Interviewer: What are we looking at?

Designer: The target is Regulator, a protein from Salmonella enterica, and the binder is a nanobody, numbered straight along the chain shown.

Target sequence: MKESYIKIMSFLLKNKENKLAPAQTREIADAAGLSIYQARQHLEYLCAAGLVRKISSGRGRSACWRLIC

Starting binder sequence: QVQLVETGGGLVQAGGSLRLSCATSGFTFSTASLGWYRQAPGKERELVASIFNGGSTIYADSVKGRFTISRDNAKNTISLEMNSLKPDDTAVYYCNIFLDGPKPYTNWGQGTQVTVSS

Structure prediction before any mutation:
Amino acid sequence: MKESYIKIMSFLLKNKENKLAPAQTREIADAAGLSIYQARQHLEYLCAAGLVRKISSGRGRSACWRLIC
Amino acid sequence: QVQLVETGGGLVQAGGSLRLSCATSGFTFSTASLGWYRQAPGKERELVASIFNGGSTIYADSVKGRFTISRDNAKNTISLEMNSLKPDDTAVYYCNIFLDGPKPYTNWGQGTQVTVSS
């Protein structure tokens, strides 16, 4: 598994444990040291694997993400 | 076909210990990332610990210092050593596999019940 997937998973786990809102793609990119494009590709891949869930935060805007739990 | 079988659950007194095991087959174990999740009644399933194919681990804050995930590539198993158990640890514990590839693959075991009495 790529190190970037580990960073994404770690960030989302911490985010959920701190009871924060689902994270935006930009926040995940910043935490994982990725471009927004790389972060979106990794998140779509993890979502297809069933490890993260994609959530729209209203208004049809950028996707938000959280661990599937 | 991929199979994951959890064992080691049971009833234990608060402060006690259990060791969960997940026997796996049907895939190349050394390339897999694996984890333990749990689901308490009325709650969402939550990640407890993961161990990645490179050996890196992550733990939920609620279990850090008490639980240890490990993998045995020779036996195709992962384990979760659970110490200082609390009633809040009561849940069904699931083993999970993630295989990185052109298409991602994941699968789940049937689960093992852990009940911690006060």

Structures and outcomes here are all computed, not measured: a change in binding means a change in how a structure prediction model scores that variant's interface.

Interviewer: The first round combines F98I, D100T and G101L, all in CDR3. Where does that variant stand relative to the starting design?

Designer: Behind it, by prediction, so the starting design stays. F98 packs on the target's M1, Y45, A49 and L51, D100 hydrogen-bonds to Y45, and G101's backbone does the same. The model finds no reliable placement for the variant, so its new contacts are unknown. One possible reason is that leucine puts bulk where glycine has no side chain, close to Y45, but the three edits can't be separated.

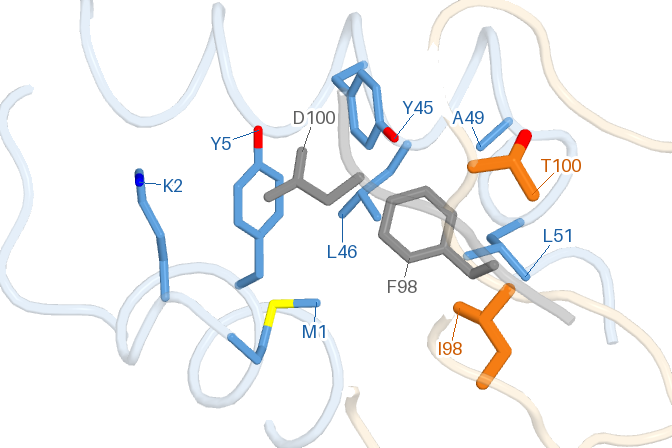
F98I and D100T near target residues M1, Y45, A49 and L51, with the old side chains gray, the new ones orange and the target's residues blue. The close-ups each come from a single predicted structure, whose polar contacts are dashed; some don't hold up in repeat predictions, and the text doesn't count them.

Interviewer: Next come S33T in CDR1, with K103D and T106V in CDR3. Would you expect them to help the binder engage the target?

Designer: No, the prediction is that they hinder it, and the starting design stays. T106 packs on the target's A49, while S33 only grazes M1 and K103 only grazes Y45. K103D reverses a charge, but at a spot with little contact. With no dependable pose for the variant, the contacts don't explain the drop.

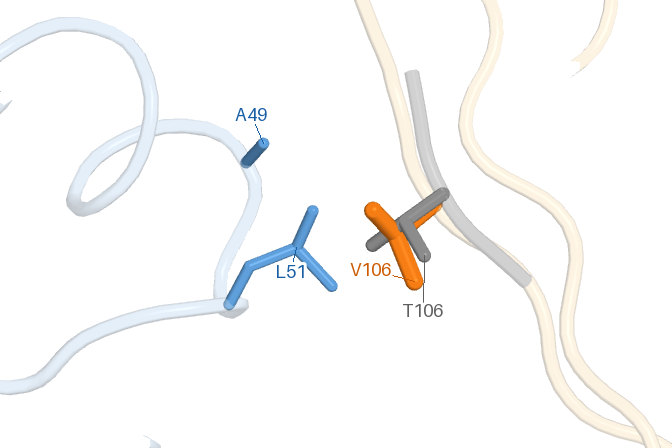
T106V, laid onto the earlier design's pose, beside target residues A49 and L51.

Interviewer: Now N53E in CDR2, plus F98L and L99V in CDR3. Is that a gain-of-affinity combination?

Designer: No, predicted affinity falls, and the starting design is kept. The side chain of N53 hydrogen-bonds to the backbone of the target's M1, F98 covers M1, Y45, A49 and L51, and L99 makes only slight contact with Y45. The variant's own contacts can't be read with any confidence. Glutamate is longer than asparagine and charged, so it may not preserve the bond to M1, though the other two edits could matter as well.

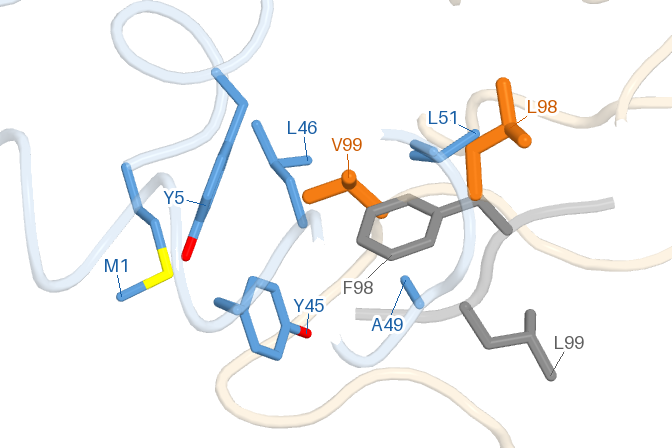
F98L and L99V near target residues M1, Y45, A49 and L51.

Interviewer: Then S56G in CDR2, with F98V and G101N in CDR3. Should I expect a boost in binding?

Designer: No, expect a decline, according to the model; the starting design remains. S56 touches the target's I6 only lightly, so the busier sites are F98, on its patch of M1, Y45, A49 and L51, and G101, with its backbone bond to Y45. No trustworthy pose emerges for the variant. As with G101L, an added side chain at 101 may crowd the approach to Y45, but this is a guess within a group of three.

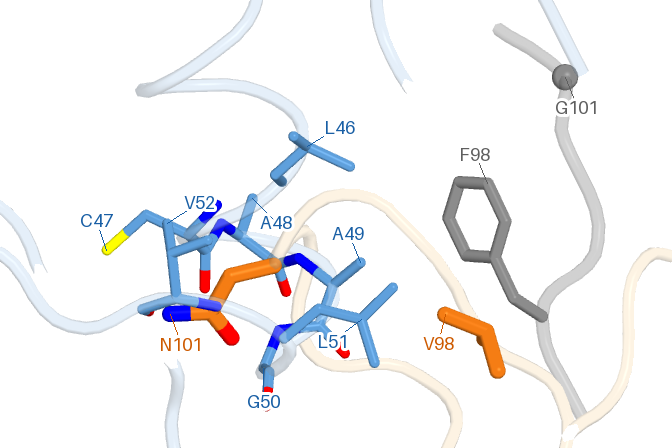
F98V and G101N, laid onto the earlier design's pose, near target residues A49, G50 and L51.

Interviewer: T106F is a single edit in CDR3. Stronger binder, weaker binder, or no change?

Designer: Weaker binder, as predicted, and here the edit stands alone, so the drop belongs to it. The starting design stays. T106 is a small residue packed on the target's A49. Phenylalanine is far larger and probably too big for that space, though the model gives no clear pose that would show the clash.

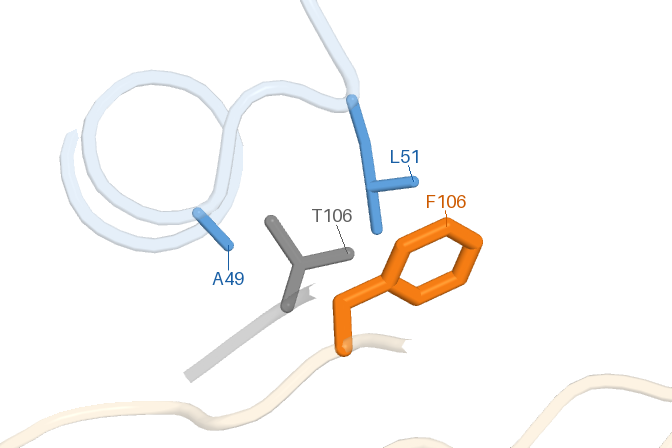
T106F beside target residues A49 and L51.

Interviewer: Another single edit in CDR3: D100E. Is it neutral as far as binding goes?

Designer: No, it's predicted to be beneficial, and it becomes the working design. D100 hydrogen-bonds to the target's Y45 and packs on it. E100 gives that up and packs on M1 and Y5 instead, while N53 of the binder now packs on M1 too. The negative charge is kept and the side chain is longer, which likely lets it reach this new surface.

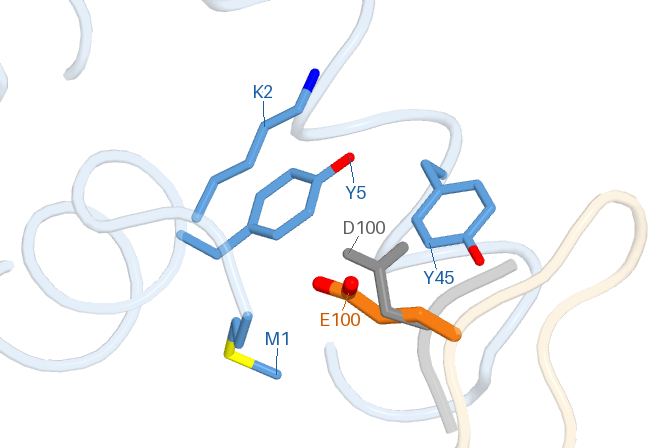
D100E near target residues M1, Y5 and Y45.

Interviewer: On top of E100, the next round tries I58T in CDR2 and N96M in CDR3. Where does this one stand?

Designer: Behind the working design, the model says, so E100 goes forward without them. I58 packs on the target's M9, whereas N96 has only faint contact with L51. The variant's pose is too uncertain to read. Threonine is smaller and more polar than isoleucine, so it probably covers greasy M9 less well, but N96M may share the blame.

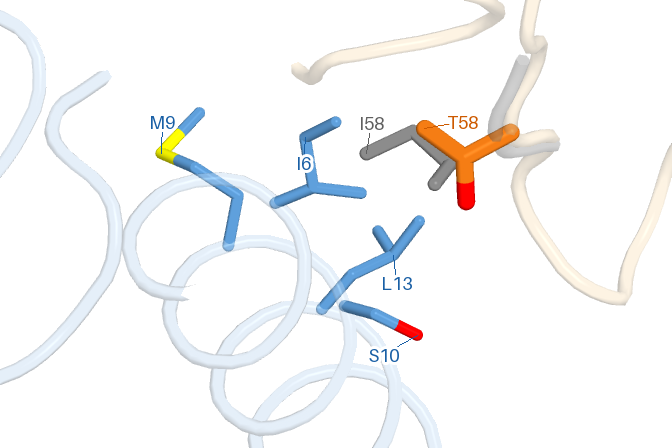
I58T, laid onto the earlier design's pose, near target residues I6, M9 and S10.

Interviewer: S33W in CDR1, with G101F and T106L in CDR3. Would these help engagement?

Designer: No, they should hinder it, by prediction, and the working design is unchanged. S33 skims the target's M1, G101 bonds to Y45 through its backbone, and T106 packs on A49. All three residues become larger. Crowding is a fair inference, but no firm pose shows where it would occur.

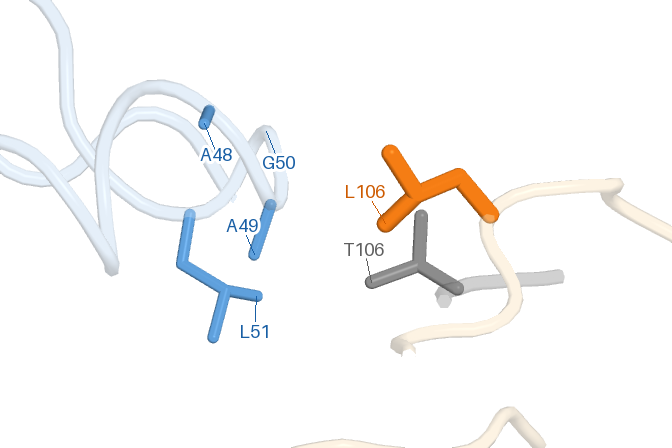
T106L near target residues A48, A49 and L51.

Interviewer: F52Y in CDR2 and Y105T in CDR3. A gain of affinity?

Designer: Yes, predicted affinity improves, and both edits join the working design. Y52 packs on the target's M1 and I6 just as F52 does, presumably because the aromatic ring is retained. Y105 has no lasting contact, and T105 merely brushes A49. Elsewhere, I58 picks up I6 and S10, while N53 loses its packing on M1 and E100 loses Y5. The contacts don't show which edit helps.

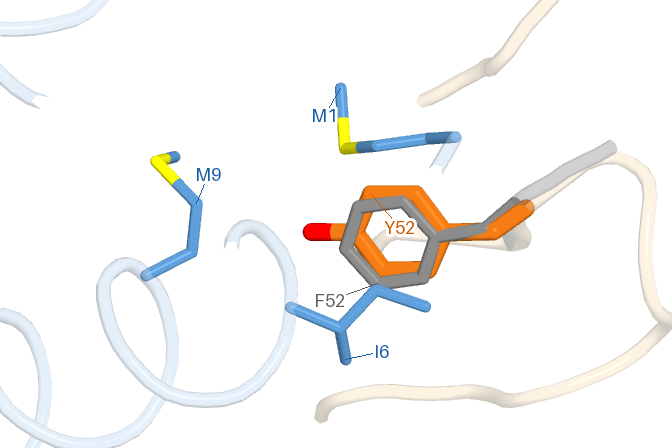
F52Y near target residues M1, I6 and M9.

Interviewer: Now S33W again, this time with G101I and T105I. Should I expect a boost?

Designer: No, expect a steep decline, on the model's reckoning; the working design holds. S33 and T105 have only marginal contact with the target, at M1 and A49, while G101 makes its backbone bond to Y45. There is no dependable pose to inspect. Bulky isoleucine in place of glycine may be part of the problem, but this round can't isolate it.

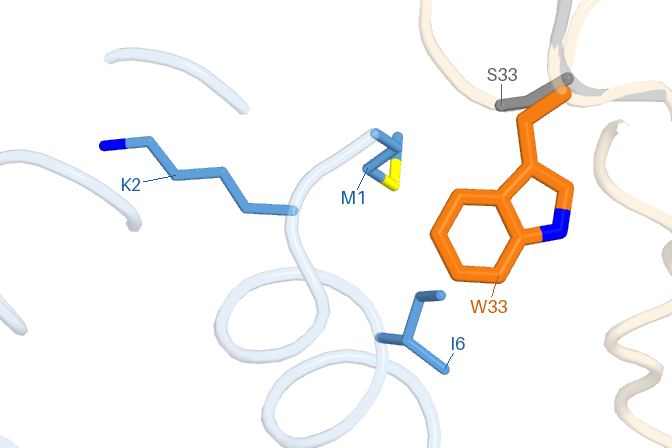
S33W, laid onto the earlier design's pose, near target residues M1, K2 and I6.

Interviewer: G54N and S56R in CDR2, together with T106V in CDR3. Which bin: stronger, weaker, or no change?

Designer: Stronger binder, by prediction, and all three carry forward. R56 forms a salt bridge with the target's E3 and packs on I6, which S56 only grazed. N54 lightly touches M1, E3 and I6, where G54 had no steady contact. V106 still packs on A49 and L51, trading a side-chain hydrogen bond to A49's backbone for a backbone-to-backbone one. I58 loses I6. The pairing of opposite charges at R56 and E3 is a likely contributor, not a proven one.

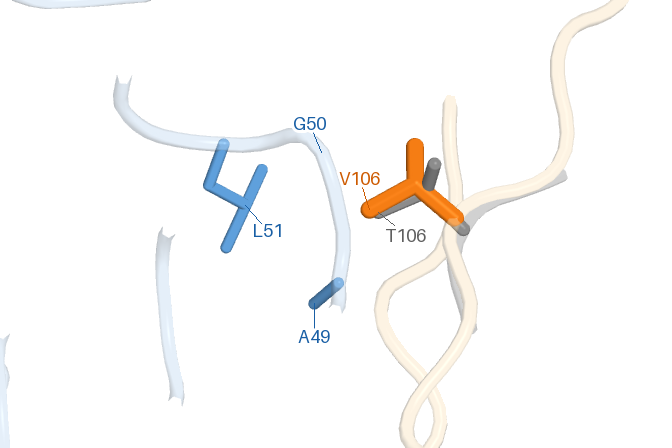
T106V near target residues A49, G50 and L51.

Interviewer: Three CDR2 edits next: R56V, I58T and Y59F. Is this a neutral change?

Designer: No, it's predicted to be detrimental, so the working design stays. V56 still packs on the target's I6 but loses the salt bridge with E3. T58 only skims S10, where I58 packs on M9 and S10. F59 keeps the same light touch on L13 as Y59. The lost charge pair and the thinner greasy cover both plausibly hurt.

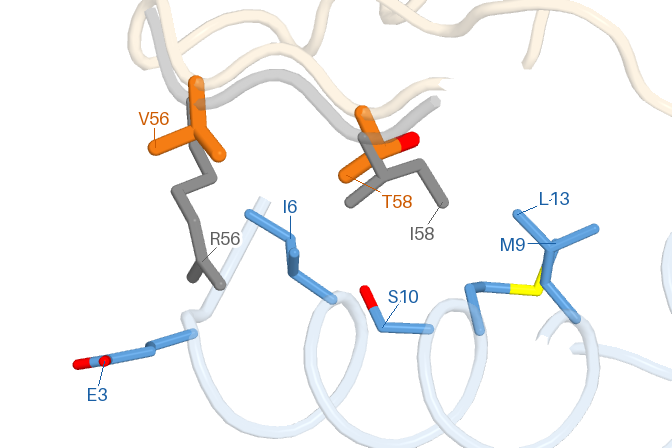
R56V and I58T near target residues E3, I6, M9 and S10.

Interviewer: N54I in CDR2, with F98W and T105F in CDR3. Where does it stand against the working design?

Designer: Far behind, in the model's view, and the working design is retained. Local contact actually grows: W98 reaches the target's M1, Y5, Y45, L46 and L51, though not A49, and I54 packs on E3 and I6. F105 finds no lasting partner. Meanwhile the framework loses E44's salt bridge and R45's backbone bond to K16, along with L47's packing on L13. Perhaps the added bulk shifts the binder off that side.

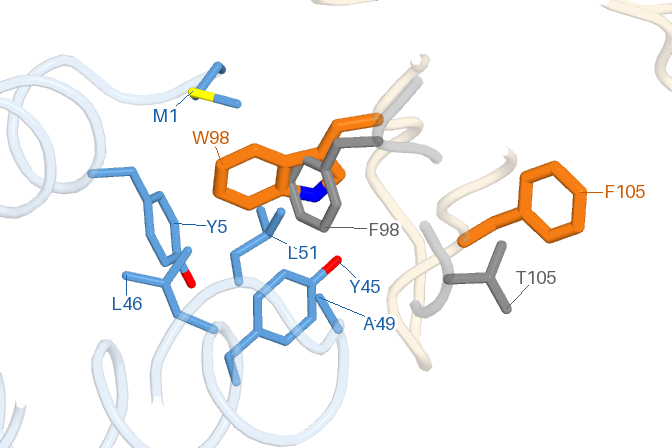
F98W and T105F near target residues M1, Y45, L46 and L51.

Interviewer: L34M in CDR1, with F98L and L99Q in CDR3. Would you expect this to help?

Designer: Yes, it should help, by prediction, and all three edits enter the working design. The contacts don't explain why. L98 packs only on the target's M1, giving up Y45, A49 and L51, and V106 loses its backbone bond with A49. Neither residue 34 nor residue 99 has steady contact before or after. F98L also appears in an earlier losing group, so its effect seems to depend on its company.

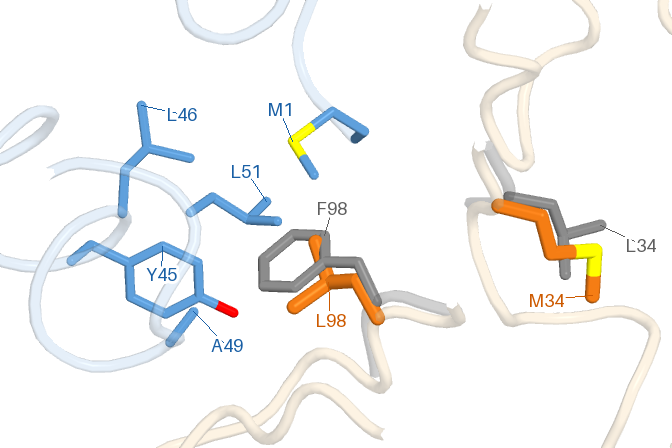
L34M and F98L near target residues M1, Y45, A49 and L51.

Interviewer: Y52N and I58M in CDR2, plus P104L in CDR3. A gain in affinity?

Designer: No, predicted affinity drops sharply, and the working design stands. N52 keeps the target's I6 but loses M1. M58 holds M9 and S10 and adds L13, while L104 holds Y45 and A49 and adds M1. Even so, R45's backbone bond to K16 and L47's packing on L13 disappear. Losing the aromatic ring at 52 may matter, but the three edits come as a set.

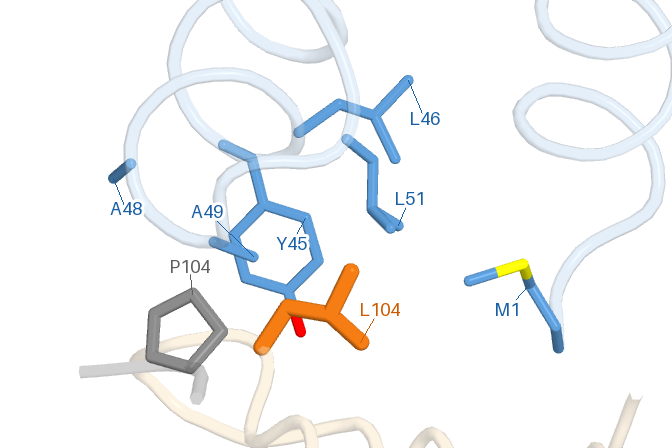
P104L near target residues M1, Y45 and A49.

Interviewer: Y52I in CDR2, with L98F and P104I in CDR3. Should I expect a boost?

Designer: No, expect a large decline, as modelled, with the working design unchanged. Y52 packs on the target's M1 and I6, L98 on M1, and P104 on Y45 and A49. The variant has no pose worth reading. Position 52 again loses its aromatic ring, a possible cause, though L98F and P104I are equally open to suspicion.

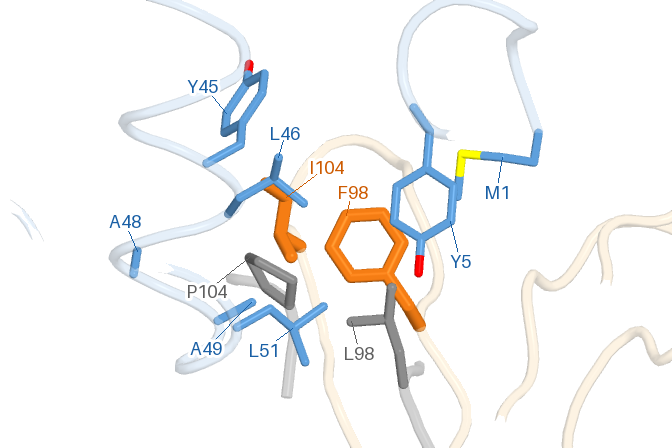
L98F and P104I near target residues M1, Y45, A49 and L51.

Interviewer: Three CDR3 edits: E100M, G101M and V106K. Which bin?

Designer: Weaker binder, and by a wide predicted margin; the working design remains. E100's side chain hydrogen-bonds to the backbone of the target's M1, G101's backbone bonds to Y45, and V106 packs on A49 and L51. No clear pose replaces these. K106 would set a positive charge against a greasy patch, which is one likely cost among several.

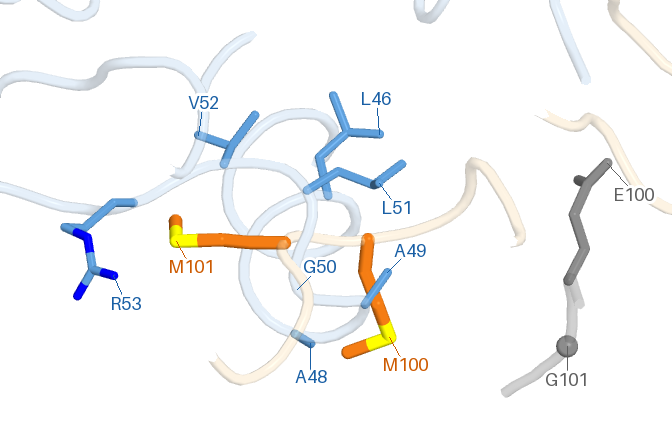
E100M and G101M, laid onto the earlier design's pose, near target residues A49, G50 and L51.

Interviewer: Y52E and R56H in CDR2, with P104V in CDR3. Neutral?

Designer: No, it's strongly detrimental, by prediction, and the working design is kept. Y52 packs on the target's M1 and I6, R56 pairs with E3, and P104 sits on Y45 and A49. The variant's arrangement can't be trusted. Glutamate at 52 would place a charge against greasy I6, a plausible penalty, but it isn't tested alone.

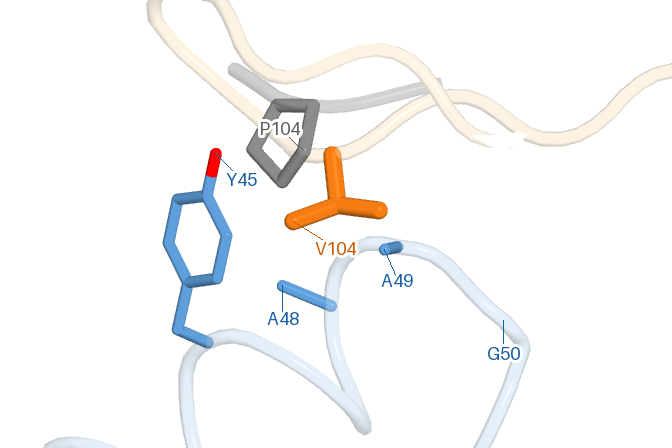
P104V, laid onto the earlier design's pose, near target residues Y45, A48 and A49.

Interviewer: And Y52N with N53G, both in CDR2. Where does that variant stand?

Designer: Behind the working design, the model predicts, so neither edit is adopted. N52 gains a hydrogen bond to the backbone of the target's K2 and keeps I6, but loses M1. G53 merely grazes K2, without N53's bond to M1. S33 and S50 gain contact with Y5, and I58 with I6, yet the framework loses its links to K16 and L13. Giving up both the ring and the asparagine side chain probably outweighs the gains.

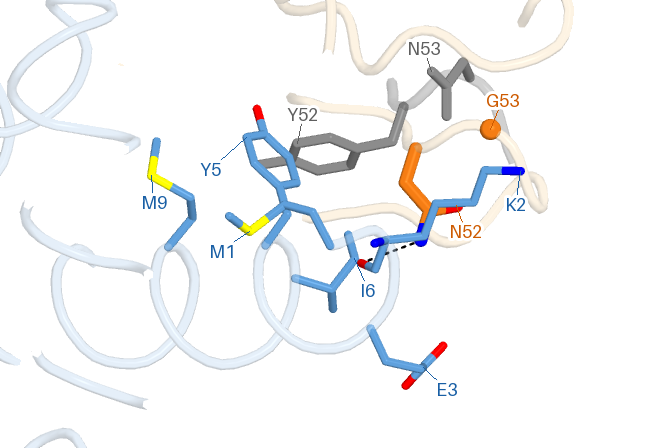
Y52N and N53G near target residues M1, K2, I6 and M9.

Interviewer: So which design comes out on top?

Designer: The working design from the L34M, F98L and L99Q round. It is predicted to bind far better than the start, with a confidently modelled interface.

Final binder sequence: QVQLVETGGGLVQAGGSLRLSCATSGFTFSTASMGWYRQAPGKERELVASIYNNGRTIYADSVKGRFTISRDNAKNTISLEMNSLKPDDTAVYYCNILQEGPKPTVNWGQGTQVTVSS

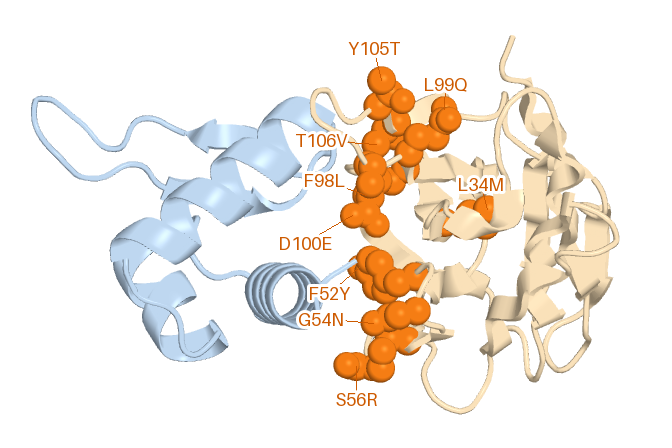
The whole final complex, with the target pale blue, the binder pale orange, and the side chains that differ from the start shown as orange spheres.

Interviewer: What does this target want from a binder?

Designer: The predictions favor an aromatic residue at 52, over the target's M1 and I6; asparagine, isoleucine and glutamate all appear in losing groups. They favor asparagine at 53 to bond with M1's backbone, arginine at 56 to pair with E3, and isoleucine at 58 against M9 and S10.

In CDR3, glutamate at 100 has the clearest support, since D100E is tested alone. Glycine at 101 looks worth keeping: five different replacements all sit in losing groups. So does proline at 104, against Y45 and A49, where leucine, isoleucine and valine fare no better. At 106 a small, uncharged residue suits A49 and L51: phenylalanine loses on its own, and leucine and lysine lose in company. Valine is in one losing group and one winning group, so it is acceptable rather than proven. Position 98 is unsettled, because leucine does too.

The framework matters as well. E44 pairs with K16 and R66, R45's backbone bonds to K16, and L47 packs on L13 and L67. None of these is edited, but several losing variants give up part of that contact.

What to avoid, then, is bulk at 101 or 106, charge against the greasy patches, and any local gain that costs the framework its hold.